# Swapping side chains on a nanobody against a ThiS family protein

The target is a ThiS family protein from Couchioplanes caeruleus. The site in question is a mostly helical patch, rich in hydrophobic and aromatic side chains, with loops and a strand also contributing.

Target sequence: MHIRLPGTLLHYVGHSDALIYDAGTVRDALSMLVQEYPPLGLVLLDPTGQVQRFHSLFLNGEQLRNDELDRSAAADDRLEVLTAIAGG

Starting nanobody (VHH) sequence: QVQLVESGGGLVQAGGSLRLSCVVSGSISGSNVGGWYRQAPGKQRELVAAINSNGRIYYVDSVKGRFTISKDNAKKTVYLQMNSLKPEDTADYFCNLLILEDAPREVWGQGTQVTVSS

Backbone model:
Amino acid sequence: MHIRLPGTLLHYVGHSDALIYDAGTVRDALSMLVQEYPPLGLVLLDPTGQVQRFHSLFLNGEQLRNDELDRSAAADDRLEVLTAIAGG
Amino acid sequence: QVQLVESGGGLVQAGGSLRLSCVVSGSISGSNVGGWYRQAPGKQRELVAAINSNGRIYYVDSVKGRFTISKDNAKKTVYLQMNSLKPEDTADYFCNLLILEDAPREVWGQGTQVTVSS
């Protein structure tokens, strides 16, 4: 799975654009990402391991709900994380 | 808009302590992350410590047990207490505020120099 982060989070990953994880689910891929870059845990996940509500997730262009993180992931899947703008 | 002013840097002997302050001016609402970065000459800027709106904290391994990040919401201030300072802690220290809601963006301070002599 290929993960893209919004520009405001790139400092946490050293501006890497190669965030690629061999994961069975979207949740597993996000867990691997935070394990590699622990500061992302402050911004991506809440204390229960759910994605923070001010982010939107798009899997291959389709928006995911927080309760859909256990969906199967393939090697060519592309996950985009966008930080929502309040009021917009 | 939102501005950050660091203070508390200086020259200190190894084993000493300093407390950095980062005063936030302007209006912040919603989730945010306050952080301290450092940059030594010839090195890349690295994240040293961060604290989010819920009080969850991160430290880089090289400072764990020696540095403490905290915040005072009433004073709109983020602190870095640096104890047991080593010469390798010598760097410019920068406050950063990552705003996650209401037009997500980063704000940086101008930096404060910390020099630790042996």
């Amino acid at each position: 799975m290929h993960i893209r982060l919004p520009g405001t989070l790139l400092h946490y990953v050293g501006h890497s654009d190669a965030l690629i994880y061999d994961a069975g689910t979207v949740r597993d891929a996000l867990s691997m990402l935070v394990q590699e870059y622990p500061p992302l845990g402050l911004v991506l996940l809440d204390p229960t391991g759910q994605v923070q509500r001010f982010h939107s997730l798009f899997l291959n262009g389709e928006q995911l709900r927080n309760d859909e993180l256990d969906r199967s992931a393939a090697a060519d899947d592309r996950l985009e994380v966008l930080t929502a703008i309040a009021g917009g | 808009q939102v501005q950050l002013v660091e203070s508390g840097g200086g020259l200190v002997q190894a084993g000493g302590s300093l407390r950095l302050s980062c005063v936030v001016s302007g209006s912040i609402s919603g989730s945010n992350v306050g952080g301290w970065y450092r940059q030594a000459p010839g090195k890349q800027r690295e994240l040293v410590a961060a604290i989010n709106s819920n009080g969850r904290i991160y430290y880089v391994d090289s400072v764990k047990g020696r540095f403490t990040i905290s915040k005072d919401n009433a004073k709109k201030t983020v602190y870095l207490q640096m104890n047991s300072l080593k010469p390798e802690d010598t760097a410019d220290y920068f406050c950063n505020l990552l705003i996650l809601e209401d037009a997500p963006r980063e704000v940086w301070g101008q930096g404060t120099q910390v020099t630790v002599s042996s």

The site's helical residues include T8, L9, H11 and Y12, along with P38, P39, G41, L42 and V43. Target F54 lies in a loop and T83 in a strand. Numbering is sequential along each chain and follows no antibody scheme.

All structures and binding effects here are computed predictions, not measurements. Each variant is built on, and compared with, the best design so far, called the reference.

## L98V/L100F

Both swaps are in the binder's CDR3, where L98 rests against target T8 and Y12, and L100 against target V43 and F54. The variant is predicted to perform far worse than the reference. It finds no reliable binding position, so contacts cannot tell us whether shrinking one leucine or enlarging the other is responsible.

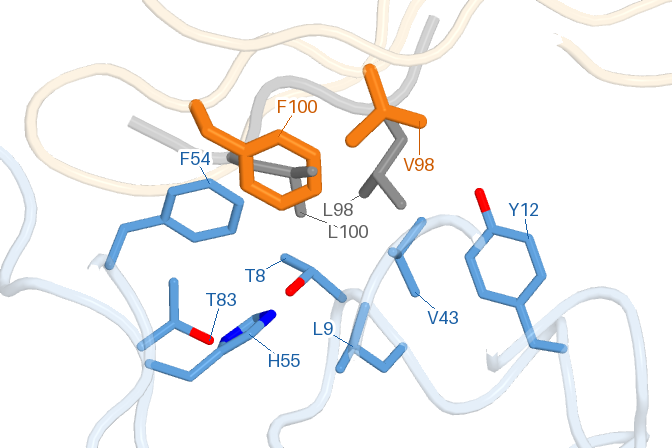
L98V and L100F, with old side chains gray, new ones orange, and target residues including Y12, V43 and F54 blue. Only one of the repeated predictions is pictured each time, with dashes for its possible hydrogen bonds; a bond that most other predictions lack is treated as absent in the text.

## A50V/R105Y

A50 in CDR2 only grazes target L42, and R105 in CDR3 only grazes target T8. The computed effect on binding is a large reduction. No dependable complex emerges to explain it, but residues with little contact are evidently not always free to change.

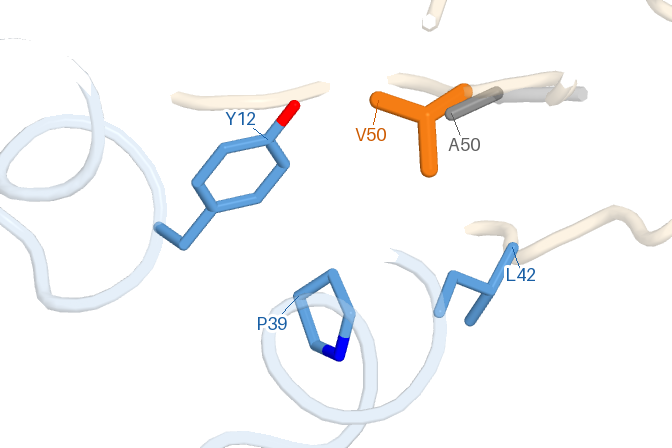
A50V beside target Y12, P39 and L42.

## L100F/D102S

In CDR3, L100 lies against target V43 and F54, while D102 just reaches target A86. In the model, these swaps leave the binder much worse at binding. Its placement is uncertain. L100F is a suspect, having appeared in an earlier loss, but neither variant isolates it.

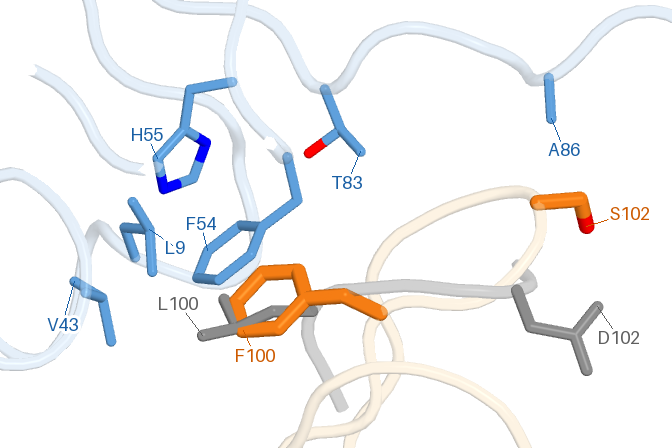
L100F and D102S with target V43, F54, T83 and A86.

## A50V/E101P

Binder A50 brushes target L42, and E101 in CDR3 leans on target F54. This variant is expected to bind far worse. Proline restricts the backbone and might distort CDR3, though without a trustworthy structure that is a guess.

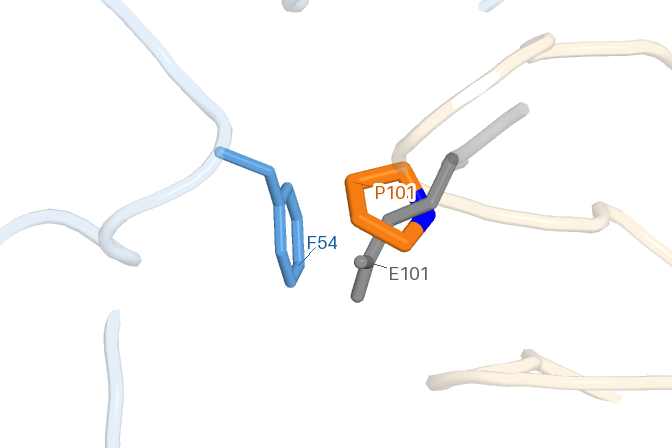
E101P next to target F54.

## Y58W/L98V

Y58 in CDR2 covers target P38, P39 and L42, and binder L98 meets target T8 and Y12. The predicted interface is much weaker, so the starting design remains the reference. The binder has no convincing placement, and the two swaps' effects cannot be separated.

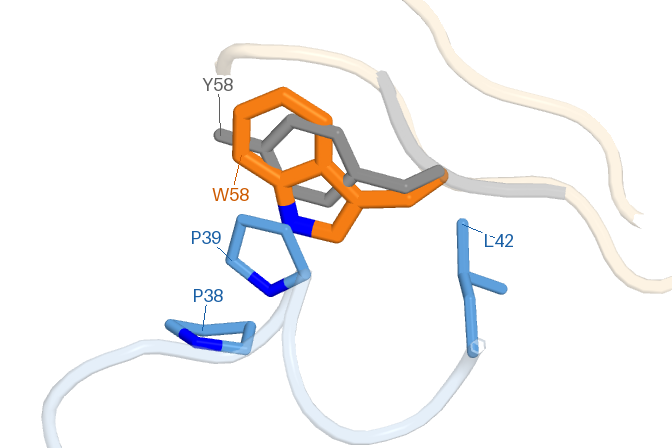
Y58W near target P38, P39 and L42, with the variant laid onto the earlier design's pose.

## S31Y/D102S

S31 in CDR1 touches target F54, while binder D102 has only a glancing contact with target A86. The predicted outcome is a gain of affinity, and this variant becomes the reference.

Binder Y31 keeps the contact with target F54, lies against Q52, and hydrogen bonds to both Q52 and the L42 backbone. Binder S102 makes no lasting contact. Tyrosine's reach, ring and hydroxyl plausibly explain the gain, although removing the aspartate's charge may also help.

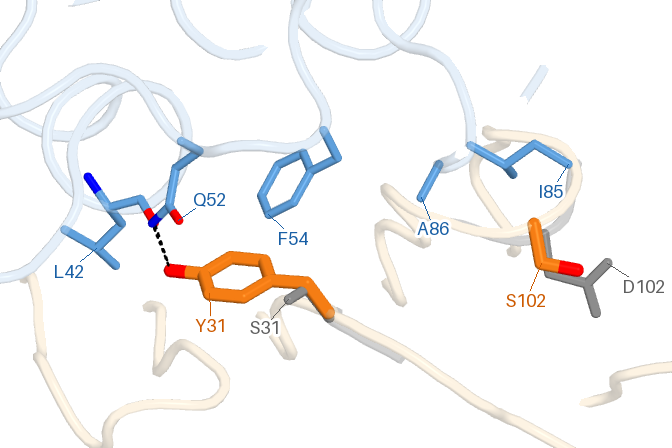
S31Y and D102S with target L42, Q52, F54 and A86.

## A50V/L100F

Binder A50 skims target L42, and L100 now sits among target V43, F54 and T83. The variant is predicted to perform worse than the reference.

Binder F100 keeps those neighbors and adds target H55, while V50 makes only faint contacts. However, binder E101 loses its salt bridge to target R53 and its contact with F54. The larger ring may push the adjacent part of CDR3 out of place.

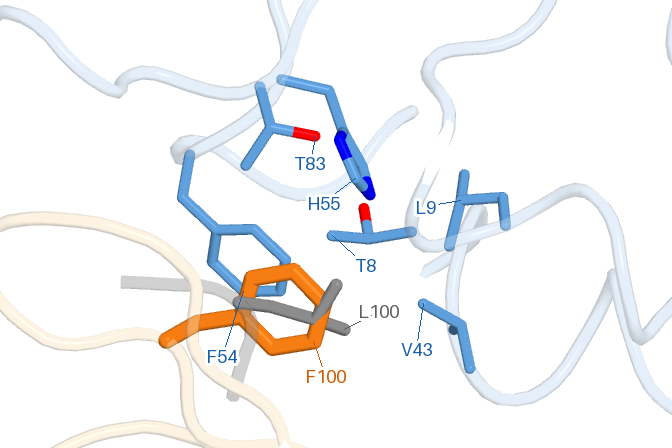
L100F among target V43, F54, H55 and T83.

## A50V/Y58W

In CDR2, A50 is at the fringe of target L42, and Y58 rests on target P39 and L42. The modelled effect on binding is an improvement, and both swaps carry forward.

Binder V50 now presses against target Y12 and L42, and W58 lies over target P38 and P39, though binder R56 loses its hydrogen bond to the target G41 backbone. Aromatic faces suit proline rings, and valine adds nonpolar bulk. A50V previously appeared only in losing pairs, so its value may depend on its partner.

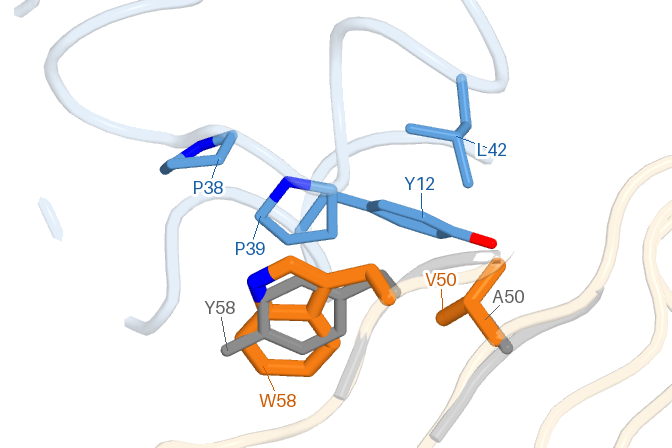
A50V and Y58W with target Y12, P38, P39 and L42.

## N52S/G55D

N52 in CDR2 touches target L42 and hydrogen bonds to its backbone, whereas binder G55 makes no regular contact. In the model, the swaps leave the binder better at binding, making this the new reference.

Neither new residue consistently touches the target. Instead, binder R56 gains hydrogen bonds to the backbone of target G41 and L45, while Y31 loses its bond to target Q52. The benefit may be indirect, with the altered loop positioning the arginine more favorably.

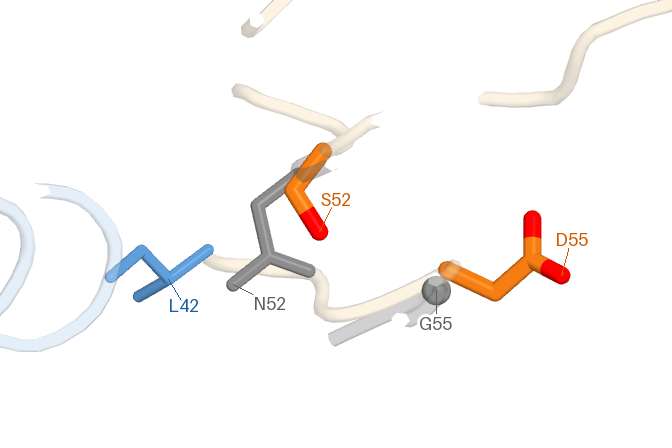
N52S and G55D near target L42.

## R56I/L98N

Besides its backbone bonds, binder R56 lies along target L42 and P47. Binder L98 nestles among target T8, L9 and Y12. This variant is expected to bind worse.

The binder shifts. Its I56 retains only target L42, and N98 trades the leucine's packing for a hydrogen bond to target Y12. Both swaps plausibly cost something: isoleucine's side chain cannot donate hydrogen bonds, and asparagine is a poor match for a greasy surface.

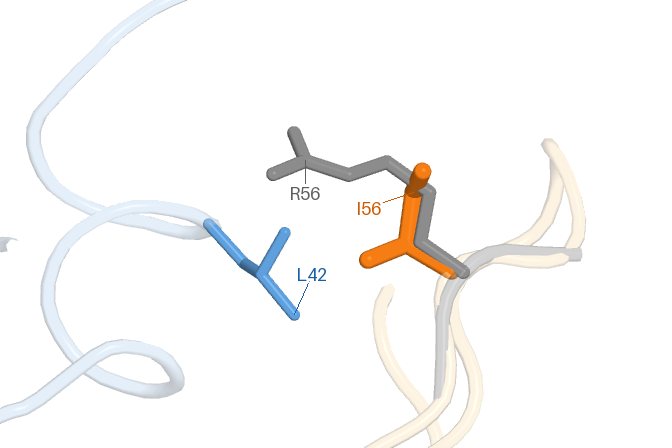
R56I beside target L42, with the old binder laid onto the new pose.

## L98V/E101P

In CDR3, L98 contacts target T8, L9 and Y12, and E101 contacts target F54. The computed interface binds worse, and the reference stays.

Binder P101 still reaches target F54, but V98 keeps only target Y12. Binder V50 also loses target Y12, and framework W108 loses target H11. Valine seems too short to span this helix, although the proline may share the blame.

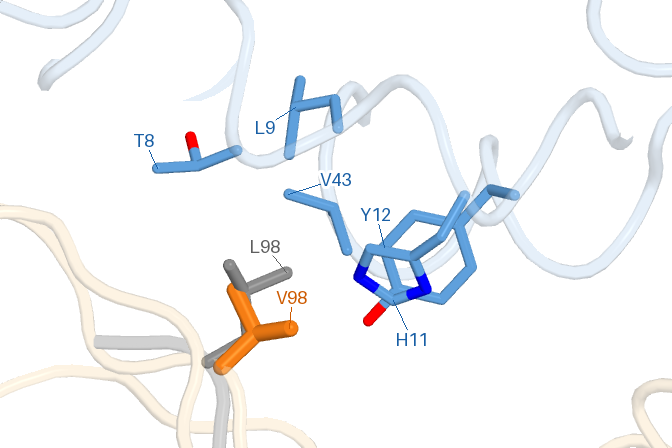
L98V with target T8, L9, H11 and Y12.

## L100I/E106L

Binder L100 sits against target V43 and F54, and E106, also in CDR3, hydrogen bonds to target H11. The predicted outcome is a large loss of affinity. There is no reliable complex to inspect, but leucine cannot replace glutamate's hydrogen bond, and isoleucine's branching near the backbone may fit poorly.

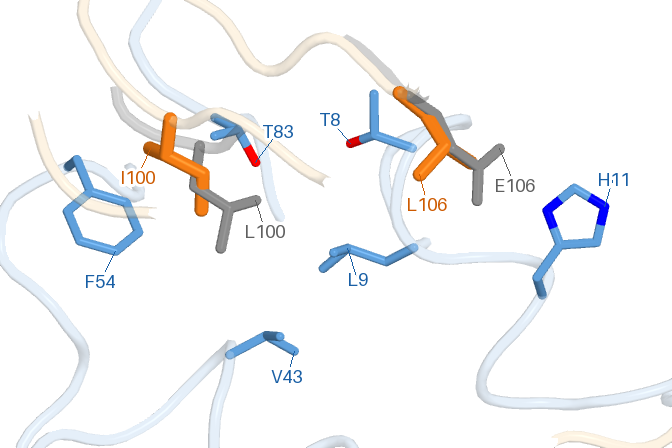
L100I and E106L near target H11, V43 and F54, with the variant laid onto the earlier design's pose.

## V33A/E106D

V33 in CDR1 lightly brushes target Y12 and V43, while binder E106 bonds to target H11. The variant is predicted to perform far worse than the reference.

Binder D106 preserves that bond, but CDR1's contacts change: N32 engages target V43 and F54, while Y31 loses target F54 and its bond to L42. Binder R56 also loses its bond to target G41. Perhaps V33 helps hold CDR1 in shape, or the shorter acid pulls the binder out of alignment.

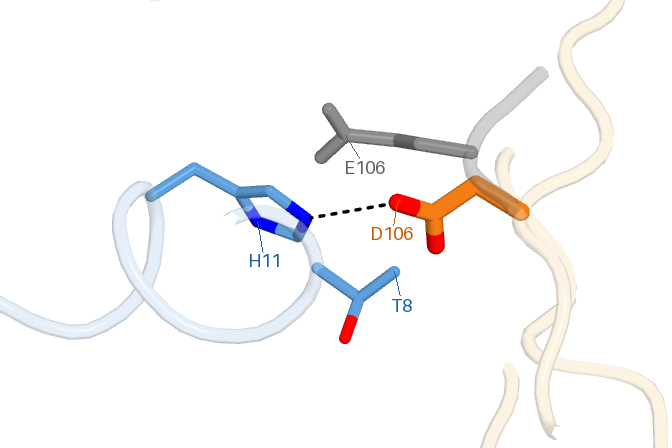
E106D with target T8 and H11.

## W58Y/E101H

Binder W58 rests on target P39, and E101 on target F54. The computed effect on binding is a large reduction.

The restored Y58 touches target P38 and P39, but binder H101 leaves target F54 and scarcely reaches A84. Binder V50 loses target Y12. These modest changes do not fully explain so large a drop.

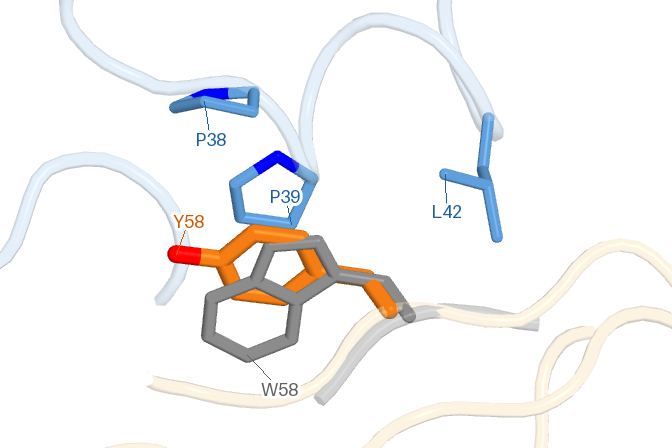
W58Y beside target P38, P39 and L42.

## L98Y/L100T

Binder L98 contacts target T8, L9 and Y12, and L100 contacts target V43 and F54. In the model, replacing both leaves the binder much worse at binding.

Binder Y98 keeps target L9 but exchanges T8 and Y12 for V43 and F54, while T100 holds only target F54. Binder Y31, V50 and R56 each lose an interaction, despite some new packing elsewhere. The tyrosine may be moving into space the smaller threonine vacates, at the expense of the helix it faced.

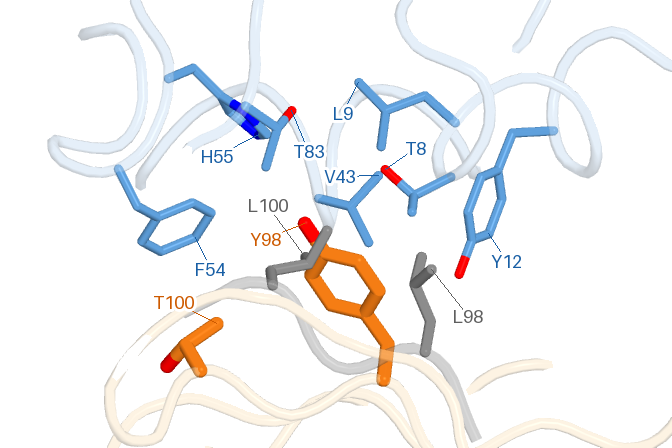
L98Y and L100T with target T8, L9, Y12, V43 and F54.

## Y31E/L100A

Binder Y31 bonds to the target L42 backbone and touches F54, while binder L100 bridges target V43 and F54. This variant is expected to bind far worse.

Both new residues still touch target F54, but Y31's hydrogen bond and the leucine's contact with target V43 are gone. Alanine probably leaves a gap, and a charged glutamate cannot donate a hydrogen bond as tyrosine does.

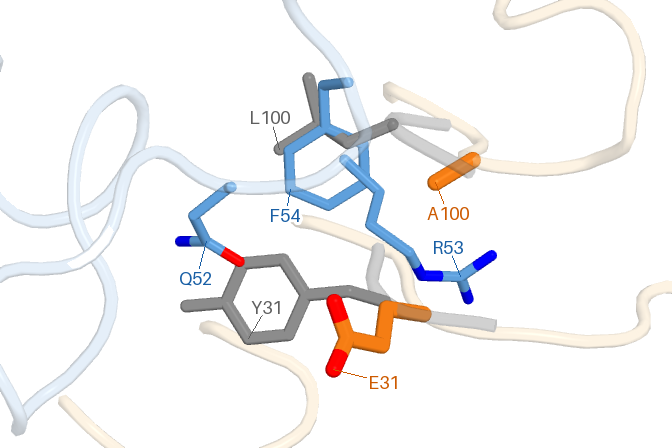
Y31E and L100A near target Q52, R53 and F54, with the old binder laid onto the new pose.

## S31Y/A50V/N52S/G55D/Y58W/D102S: what the target wants

The best design carries these six swaps. It is predicted to bind far better than the start, with moderate confidence in its interface.

Final sequence: QVQLVESGGGLVQAGGSLRLSCVVSGSISGYNVGGWYRQAPGKQRELVAVISSNDRIWYVDSVKGRFTISKDNAKKTVYLQMNSLKPEDTADYFCNLLILESAPREVWGQGTQVTVSS

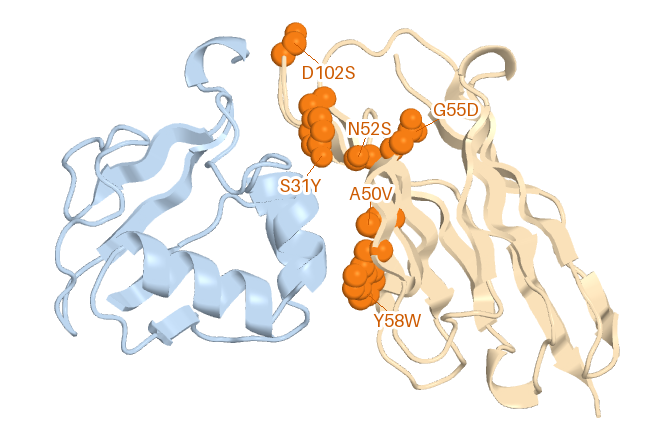
The whole final complex, with the target pale blue, the binder pale orange and side chains that differ from the start as orange spheres.

The predictions favor a hydrophobic center built on two CDR3 leucines: L98 against target T8, L9 and Y12, and L100 against target V43 and F54. Around it, they favor an aromatic hydrogen bond donor at binder position 31 for target F54 and the L42 backbone, and the V50/W58 pair for target Y12 and P39, which framework L47 also touches.

Polar residues complete the modelled interface. Binder R56 offers a long donor side chain to the backbone of target G41 and L45, apparently helped by S52/D55. Binder E106 bonds to target H11, which framework Y37 and W108 also contact, and binder E101 rests on target F54.

The predictions argue against making either leucine smaller, polar, aromatic or differently branched, against replacing binder R56 or E101, and against shortening V33 and E106 together. Because every swap came with a partner, these are stronger lessons about combinations than about single residues. Overall, they favor keeping the CDR3 leucines and building outward through CDR1 and CDR2.